# Side-chain requirements of a minibinder against a Paracoccaceae protein

An aspartate stood out in the largely nonpolar site on the target, a putative DNA-binding domain-containing protein from Paracoccaceae. It formed the only salt bridge with the starting design, a helical minibinder of 90 residues.

Target sequence: MSAPEQSAFRAALLDPTCPVPEGLGDGRGGAAGRRFDVYRNNVASSLAGALVEGFPTLCRLIGEANLHRLAQPFLRAHPPRDQRIFRYGAALPDYLAAQRALDSMPWLPDIARLDLALRSAYHAADAAPIDPAHLAALSPEDLASARLHFAPSLRLLTSDWPLHDIWRKAWQADAPQPGAAAQHILITRPDFDPVPTPLTPSASRLLRALLDGAPAGVALTDDAEVAAFTDLLSRLLAARAVTGVTIEHPQNAETLP

Starting binder sequence: MSLKEEFHELFQSFVSRVFEKKEKGEELTEEEIEEMFKKLFEMIKKFSIKEKIIIYFKFVIFYFVVREEFGEGEDEKTIERIFEKFLERM

Predicted starting complex, target first:
């Protein structure tokens, strides 16, 4: 198949209104068109299946039939570019955000982002958690200057919606109805499967600062933040999400000619 | 004696009490845990924000070190109960 024929073949697979490529026929036009349509439907079904498997929370919330209906126009707008179909759908959250028909469920794009973040965390590299004894050996001065390092699987997802409540209700039918307060999500992988847990916006700001390299002593300004930090640190250690620490002292920043 | 030294002695007294009860096959009551934390947190109020960060950080680290050393069983449940009470009082 020549390069122009390969381009035409790819276009026909993704657009049912595109003519059947000329080089695929059996010389009759009709029978080849029907065989190509069967092939096209099999590819679309496989990609729709990849969306169902890749976006399980979204699928539970809107139903498989609705996800399949969304898959058809999404496939045309975002044709697969990678042979690894399990990575397909990275554009789905932004696609959902652009759909005015979905304005009544404005949290759906964030649910899709959560499904992607959980998948990303699942595939992230392993890293050994810090030995708590190494932290215990630090002086008070070193602790104040400590920059924490985190597992590659750690994710922080921000949202204006009660995203964790919505997620929990999708997976646990008897869970309480979602509240109204915004929830951010901490994703950790203490064992094999990623675990999403809710964060307040205050705890989320503290975690963002730590991820950006702020030392603990610099990130905190009042008693309420100290309590939030302590709870956050406890959860990160319990989740095996802290992998190391580095200490920076002002003396190392001195510059002499 | 400095405030830091006074806090250290009170904290070590608390730890010693926990181990003394363990040696006797006894458990700390909720009232005993509450009374010990009442004393500790009254002292914590006297520290600066930067000092509180360090104290709370060391409490968290201490919990995870002790949990790793004592393993599974009734000792683990006791340590978890104490740490949960600490988090509640923050």

All structures and binding effects were computed and would need experimental confirmation. Below, residues numbered up to 90 are the binder's, and higher numbers are the target's. Each variant was made from, and compared with, the best design so far, termed the baseline.

## 1. Positions 57, 65 and 86

The first variant changed phenylalanine 57 to arginine, valine 65 to tryptophan and phenylalanine 86 to lysine. Phe57 had touched target Leu143 and Leu233, Val65 Pro132, and Phe86 Thr230. The combination was predicted to be strongly affinity-reducing. No reliable pose emerged, perhaps because charge had entered a nonpolar interface, although no substitution could be singled out.

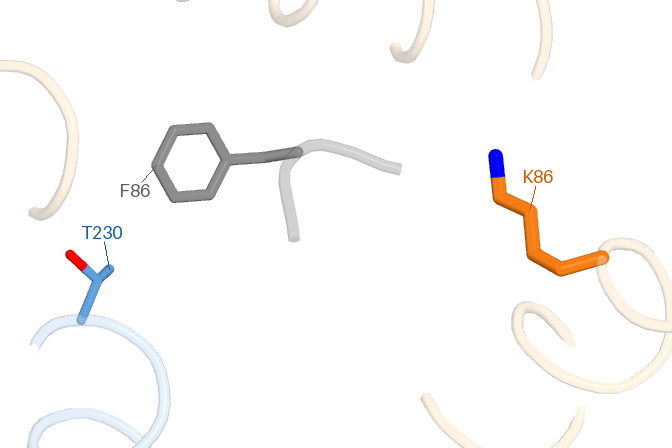
Phenylalanine 86 (gray) to lysine (orange), overlaid on the earlier pose beside target Thr230 (blue). Throughout, dashed lines are the polar contacts of just the one model drawn; the description keeps to bonds found in a majority of the models.

## 2. Position 64

Changing phenylalanine 64 to isoleucine removed a ring lying against target Pro132, Ser234, Leu237 and Ala238. As modelled, it appeared to impair binding severely. The complex could not be confidently placed; a beta-branched side chain may have suited this helical position poorly.

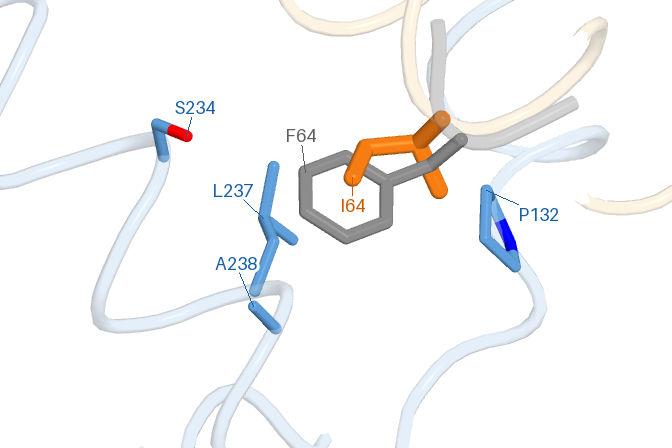
Phenylalanine 64 to isoleucine, near target Pro132, Ser234, Leu237 and Ala238.

## 3. Position 57

This variant changed phenylalanine 57 to leucine, beside target Leu143 and Leu233. The predicted consequence for complex formation was a large loss. No dependable pose remained, suggesting that hydrophobicity alone was insufficient here.

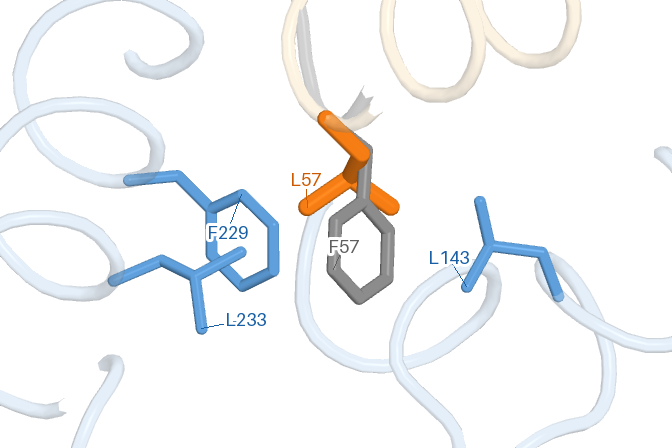
Phenylalanine 57 to leucine, near target Leu143, Phe229 and Leu233.

## 4. Position 54

Changing isoleucine 54 to glutamine altered the third helix where it met target Pro140. Predicted affinity fell far below the baseline. The resulting pose was uncertain, but a polar amide plausibly made a poor partner for the proline ring.

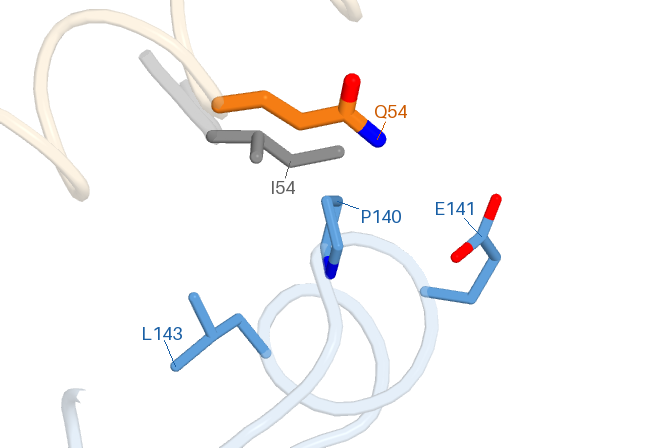
Isoleucine 54 to glutamine, near target Pro140, Glu141 and Leu143.

## 5. Position 53

Changing isoleucine 53 to valine shortened a side chain resting on target Leu220 and Val226. Its computed effect was to strengthen binding, and the variant became the baseline. Val53 met Leu220 and Phe229, Ile54 gained Leu143 and Phe57 gained Leu148, while Val60 lost Leu233 and Phe86 lost Thr230. Less bulk may have let the third helix settle differently.

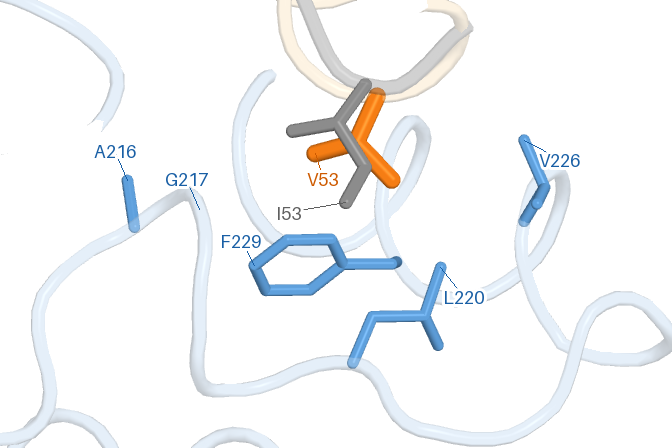
Isoleucine 53 to valine, near target Leu220, Val226 and Phe229.

## 6. Position 57

The substitution of phenylalanine 57 to leucine recurred, with the ring now contacting target Leu143, Leu148, Ala216 and Leu233. It was a strongly affinity-reducing change in the model. Leu57 kept Leu143 and Leu233 and reached Phe229, but lost Leu148 and Ala216, probably underfilling the pocket.

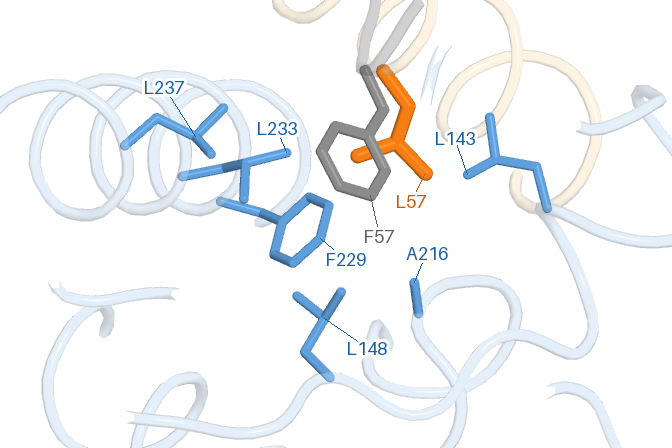
Phenylalanine 57 to leucine, near target Leu143, Leu148, Ala216 and Leu233.

## 7. Position 67

Changing arginine 67 to lysine affected a third-helix residue with no persistent target contact. It appeared to leave modelled binding essentially unaffected. Lysine likewise found no lasting partner and preserved the charge, which probably explained the tolerance.

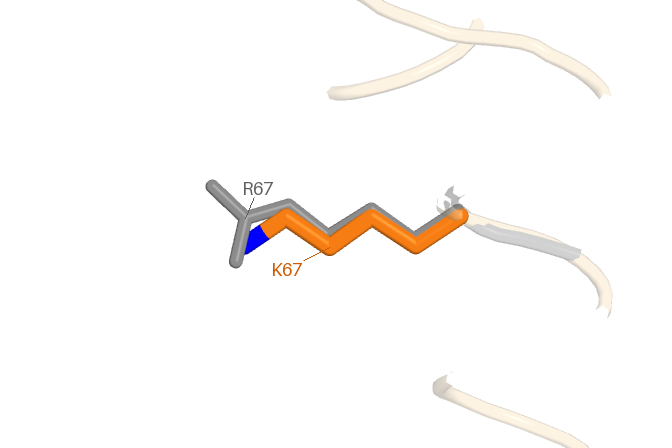
Arginine 67 to lysine, with no target residue close enough to draw.

## 8. Position 68

Changing glutamate 68 to alanine removed a side chain that touched target Pro132 and lay near the similarly charged Asp131. The prediction showed little difference in complex formation, and the substitution was not retained. Ala68 made no stable contact, so lost packing may have offset any relief of repulsion.

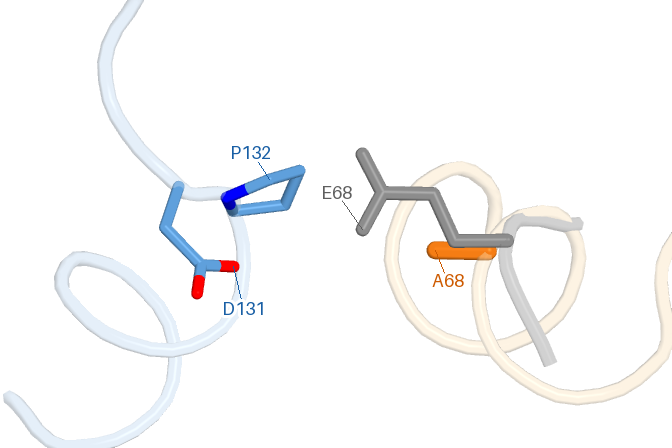
Glutamate 68 to alanine, near target Asp131 and Pro132.

## 9. Position 54

This variant changed isoleucine 54 to tryptophan, at a position then touching target Pro140, Leu143 and Ala144. Relative to the baseline, it lowered predicted affinity. Trp54 kept only Pro140 and Leu143, while Phe57 lost Leu148 and Ile61 lost Leu143, suggesting that the bulky indole disturbed neighbouring packing.

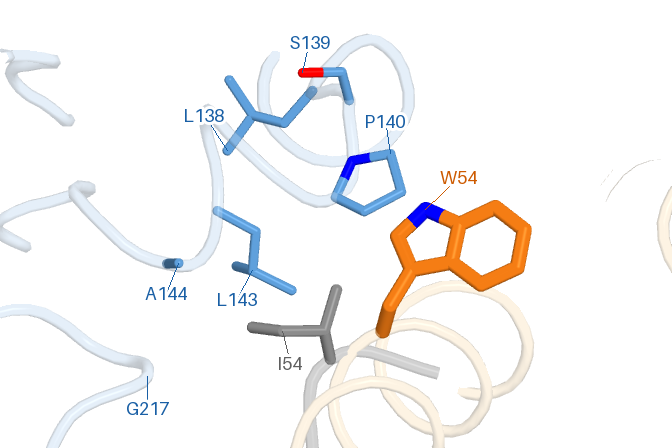
Isoleucine 54 to tryptophan, near target Pro140, Leu143 and Ala144.

## 10. Positions 49, 53 and 64

This variant combined isoleucine 49 to valine, valine 53 to glycine and phenylalanine 64 to glutamine. Ile49 had touched target Leu220 and Asp223; Val53, Leu220 and Phe229; and Phe64, Pro132, Leu237 and Ala238. Together the substitutions greatly strengthened predicted binding, and all three entered the baseline.

Val49 met Leu220 and Asp222, Gly53 only grazed Leu220 and Val226, and Gln64 kept Pro132 and Leu237. Phe86 regained Thr230. Reduced bulk early in the third helix may have improved its fit, although individual contributions were not separated.

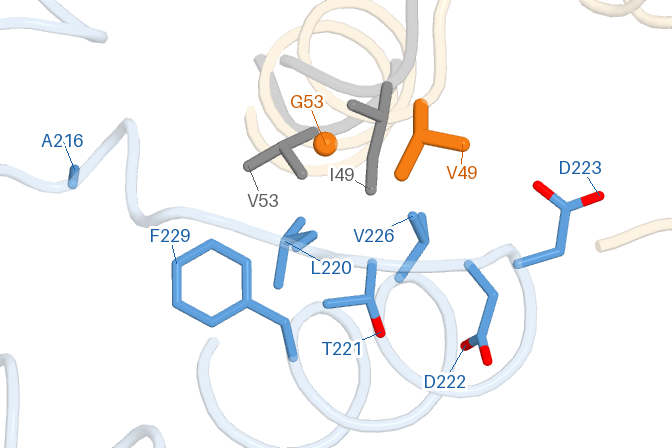
Isoleucine 49 to valine and valine 53 to glycine, near target Leu220, Asp222, Asp223 and Val226.

## 11. Positions 50, 52 and 61

The substitutions were lysine 50 to histidine, lysine 52 to leucine and isoleucine 61 to threonine. Lys50 had brushed target Gly217, Lys52 had paired with Asp223, and Ile61 had contacted Leu135, Ala136 and Leu143. The computed consequence was a large loss of binding. His50 met Val218, Leu52 only skimmed Leu220 and Asp223, and Thr61 lost Leu143. The missing salt bridge and reduced nonpolar packing were both plausible causes.

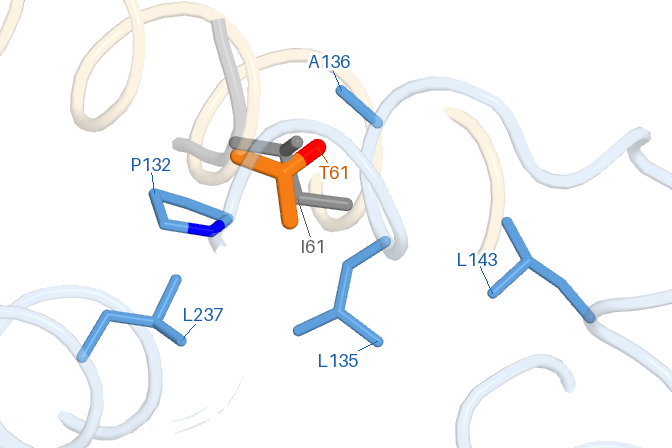
Isoleucine 61 to threonine, near target Leu135, Ala136 and Leu143.

## 12. Position 86

Changing phenylalanine 86 to leucine removed a fourth-helix ring resting on target Thr230. The substitution was predicted to be affinity-reducing. Leu86 held no steady contact, presumably for lack of reach. New contacts from Lys52 and Met90 to Val226, and from Val60 to Leu233, apparently did not compensate.

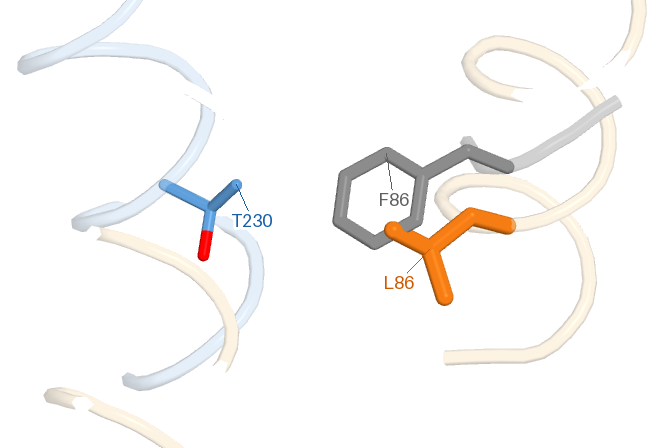
Phenylalanine 86 to leucine, near target Thr230.

## 13. Positions 57, 83 and 90

This variant changed phenylalanine 57 to lysine, phenylalanine 83 to tyrosine and methionine 90 to tryptophan. Phe57 had occupied its leucine-rich pocket, Phe83 had touched target Ser234, and Met90 had touched Ala227 and Thr230. Modelled binding appeared severely impaired, and no trustworthy pose was obtained. Burying a lysine was a likely cost, though the other substitutions may have contributed.

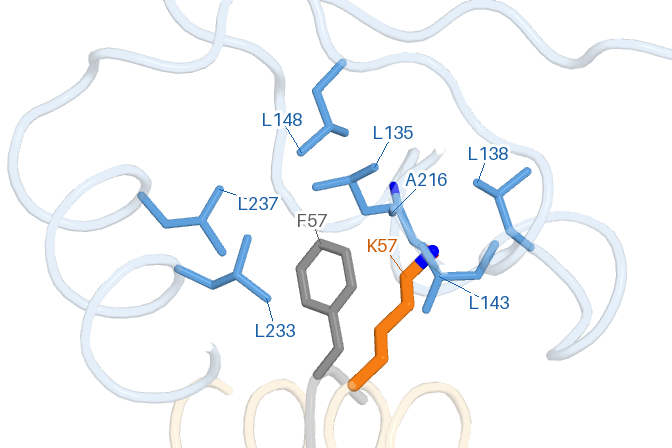
Phenylalanine 57 to lysine, overlaid on the earlier pose near target Leu143, Leu148, Ala216 and Leu233.

## 14. Position 50

Changing lysine 50 to isoleucine replaced a residue in only glancing contact with target Gly217. Predicted affinity dropped far below the baseline. Ile50 packed against Gly217 and Val49 gained Asp223, but Phe83 lost Ser234 and Phe86 lost Thr230. The fourth helix may have shifted away; local contacts did not explain so large an effect.

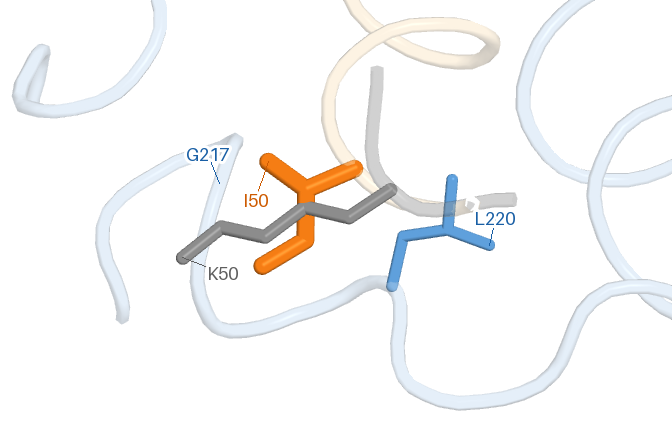
Lysine 50 to isoleucine, near target Gly217 and Leu220.

## 15. Positions 57, 61 and 64

This variant combined phenylalanine 57 to tryptophan, isoleucine 61 to tryptophan and glutamine 64 to valine. The old residues had covered a target surface including Pro132, Leu135, Leu143, Leu233 and Leu237. The computed effect was to weaken binding greatly, leaving no well-defined pose. Crowding by two indoles or beta-branching at position 64 could have been responsible.

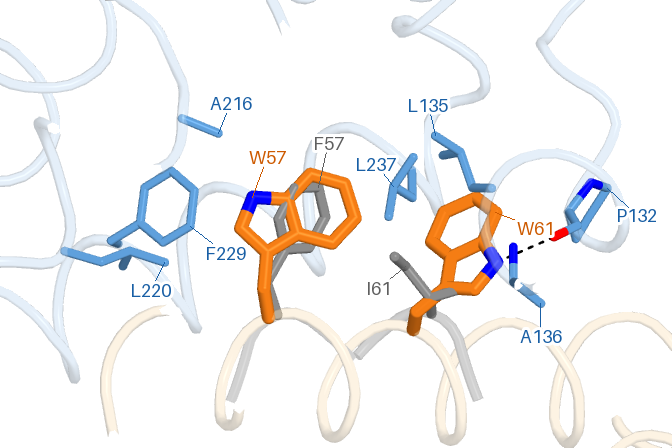
Phenylalanine 57 and isoleucine 61 to tryptophan, near target Leu135, Ala136, Ala216 and Phe229.

## 16. Positions 4, 60 and 86

The substitutions were lysine 4 to alanine, valine 60 to tryptophan and phenylalanine 86 to tryptophan. Lys4 had grazed target Glu141, while Val60 had touched Ser234 and Phe86 Thr230. The combination was affinity-reducing in the model. Ala4 brushed Pro140, Trp60 met Ser234 and Leu237, and Trp86 had no stable partner. His8 and Phe11 gained contacts, but Val49 lost Leu220, Phe57 lost Ala216 and the Lys52 salt bridge broke, suggesting that the binder had tilted.

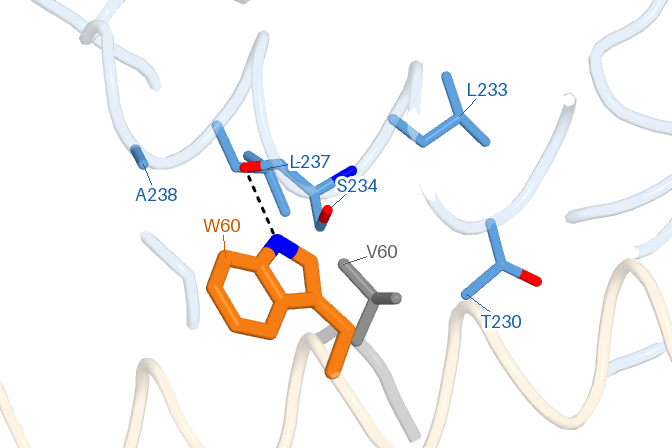
Valine 60 to tryptophan, near target Ser234 and Leu237.

## 17. Position 64

Changing glutamine 64 to phenylalanine replaced an amide side chain touching target Pro132 and Leu237. It appeared to enhance modelled binding and was retained. The ring added Ser234 and Ala238, probably covering this patch more fully. Lys4 formed a salt bridge with Glu141 and His8 reached Ser139 and Pro140, although Val49 lost Leu220, Glu68 lost Pro132 and Phe86 lost Thr230.

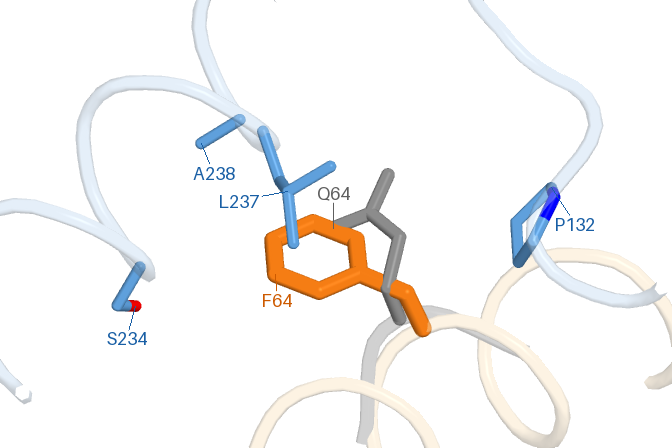
Glutamine 64 to phenylalanine, near target Pro132, Ser234, Leu237 and Ala238.

## What the predictions favored

Variant 17 was the best overall. It ranked far above the start in predicted binding, yet differed only by isoleucine 49 to valine and isoleucine 53 to glycine.

Final binder sequence: MSLKEEFHELFQSFVSRVFEKKEKGEELTEEEIEEMFKKLFEMIKKFSVKEKGIIYFKFVIFYFVVREEFGEGEDEKTIERIFEKFLERM

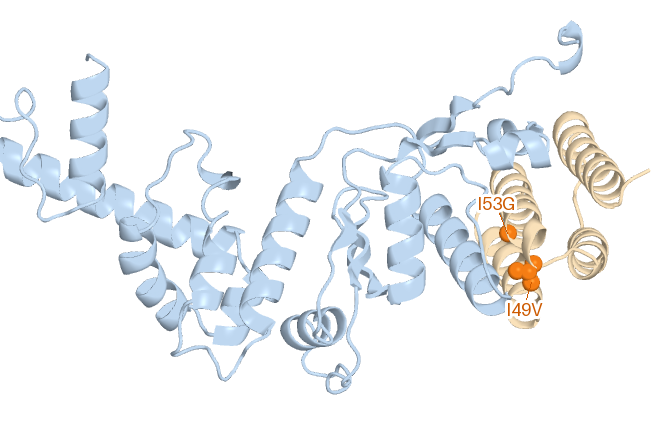
The final complex, with the target pale blue, the binder pale orange and the altered positions as orange spheres.

The predictions favored an interface carried by the binder's third helix, with phenylalanine at 57 among the target's leucines, phenylalanine at 64 against Pro132 and Leu237, and isoleucine at 54 on Pro140. Small residues were preferred at 53, with glycine there and valine at 49 the best pairing tested. Lys50 and Phe86 each outperformed a single replacement, whereas support for Ile61 and for the salt bridge from Lys52 to target Asp223 came only from combined substitutions.

The predictions disfavored leucine at 57, isoleucine at 64, and polar or oversized side chains at 54. Combinations that put charge at 57, or tryptophan along the contact face, also consistently lowered expected affinity.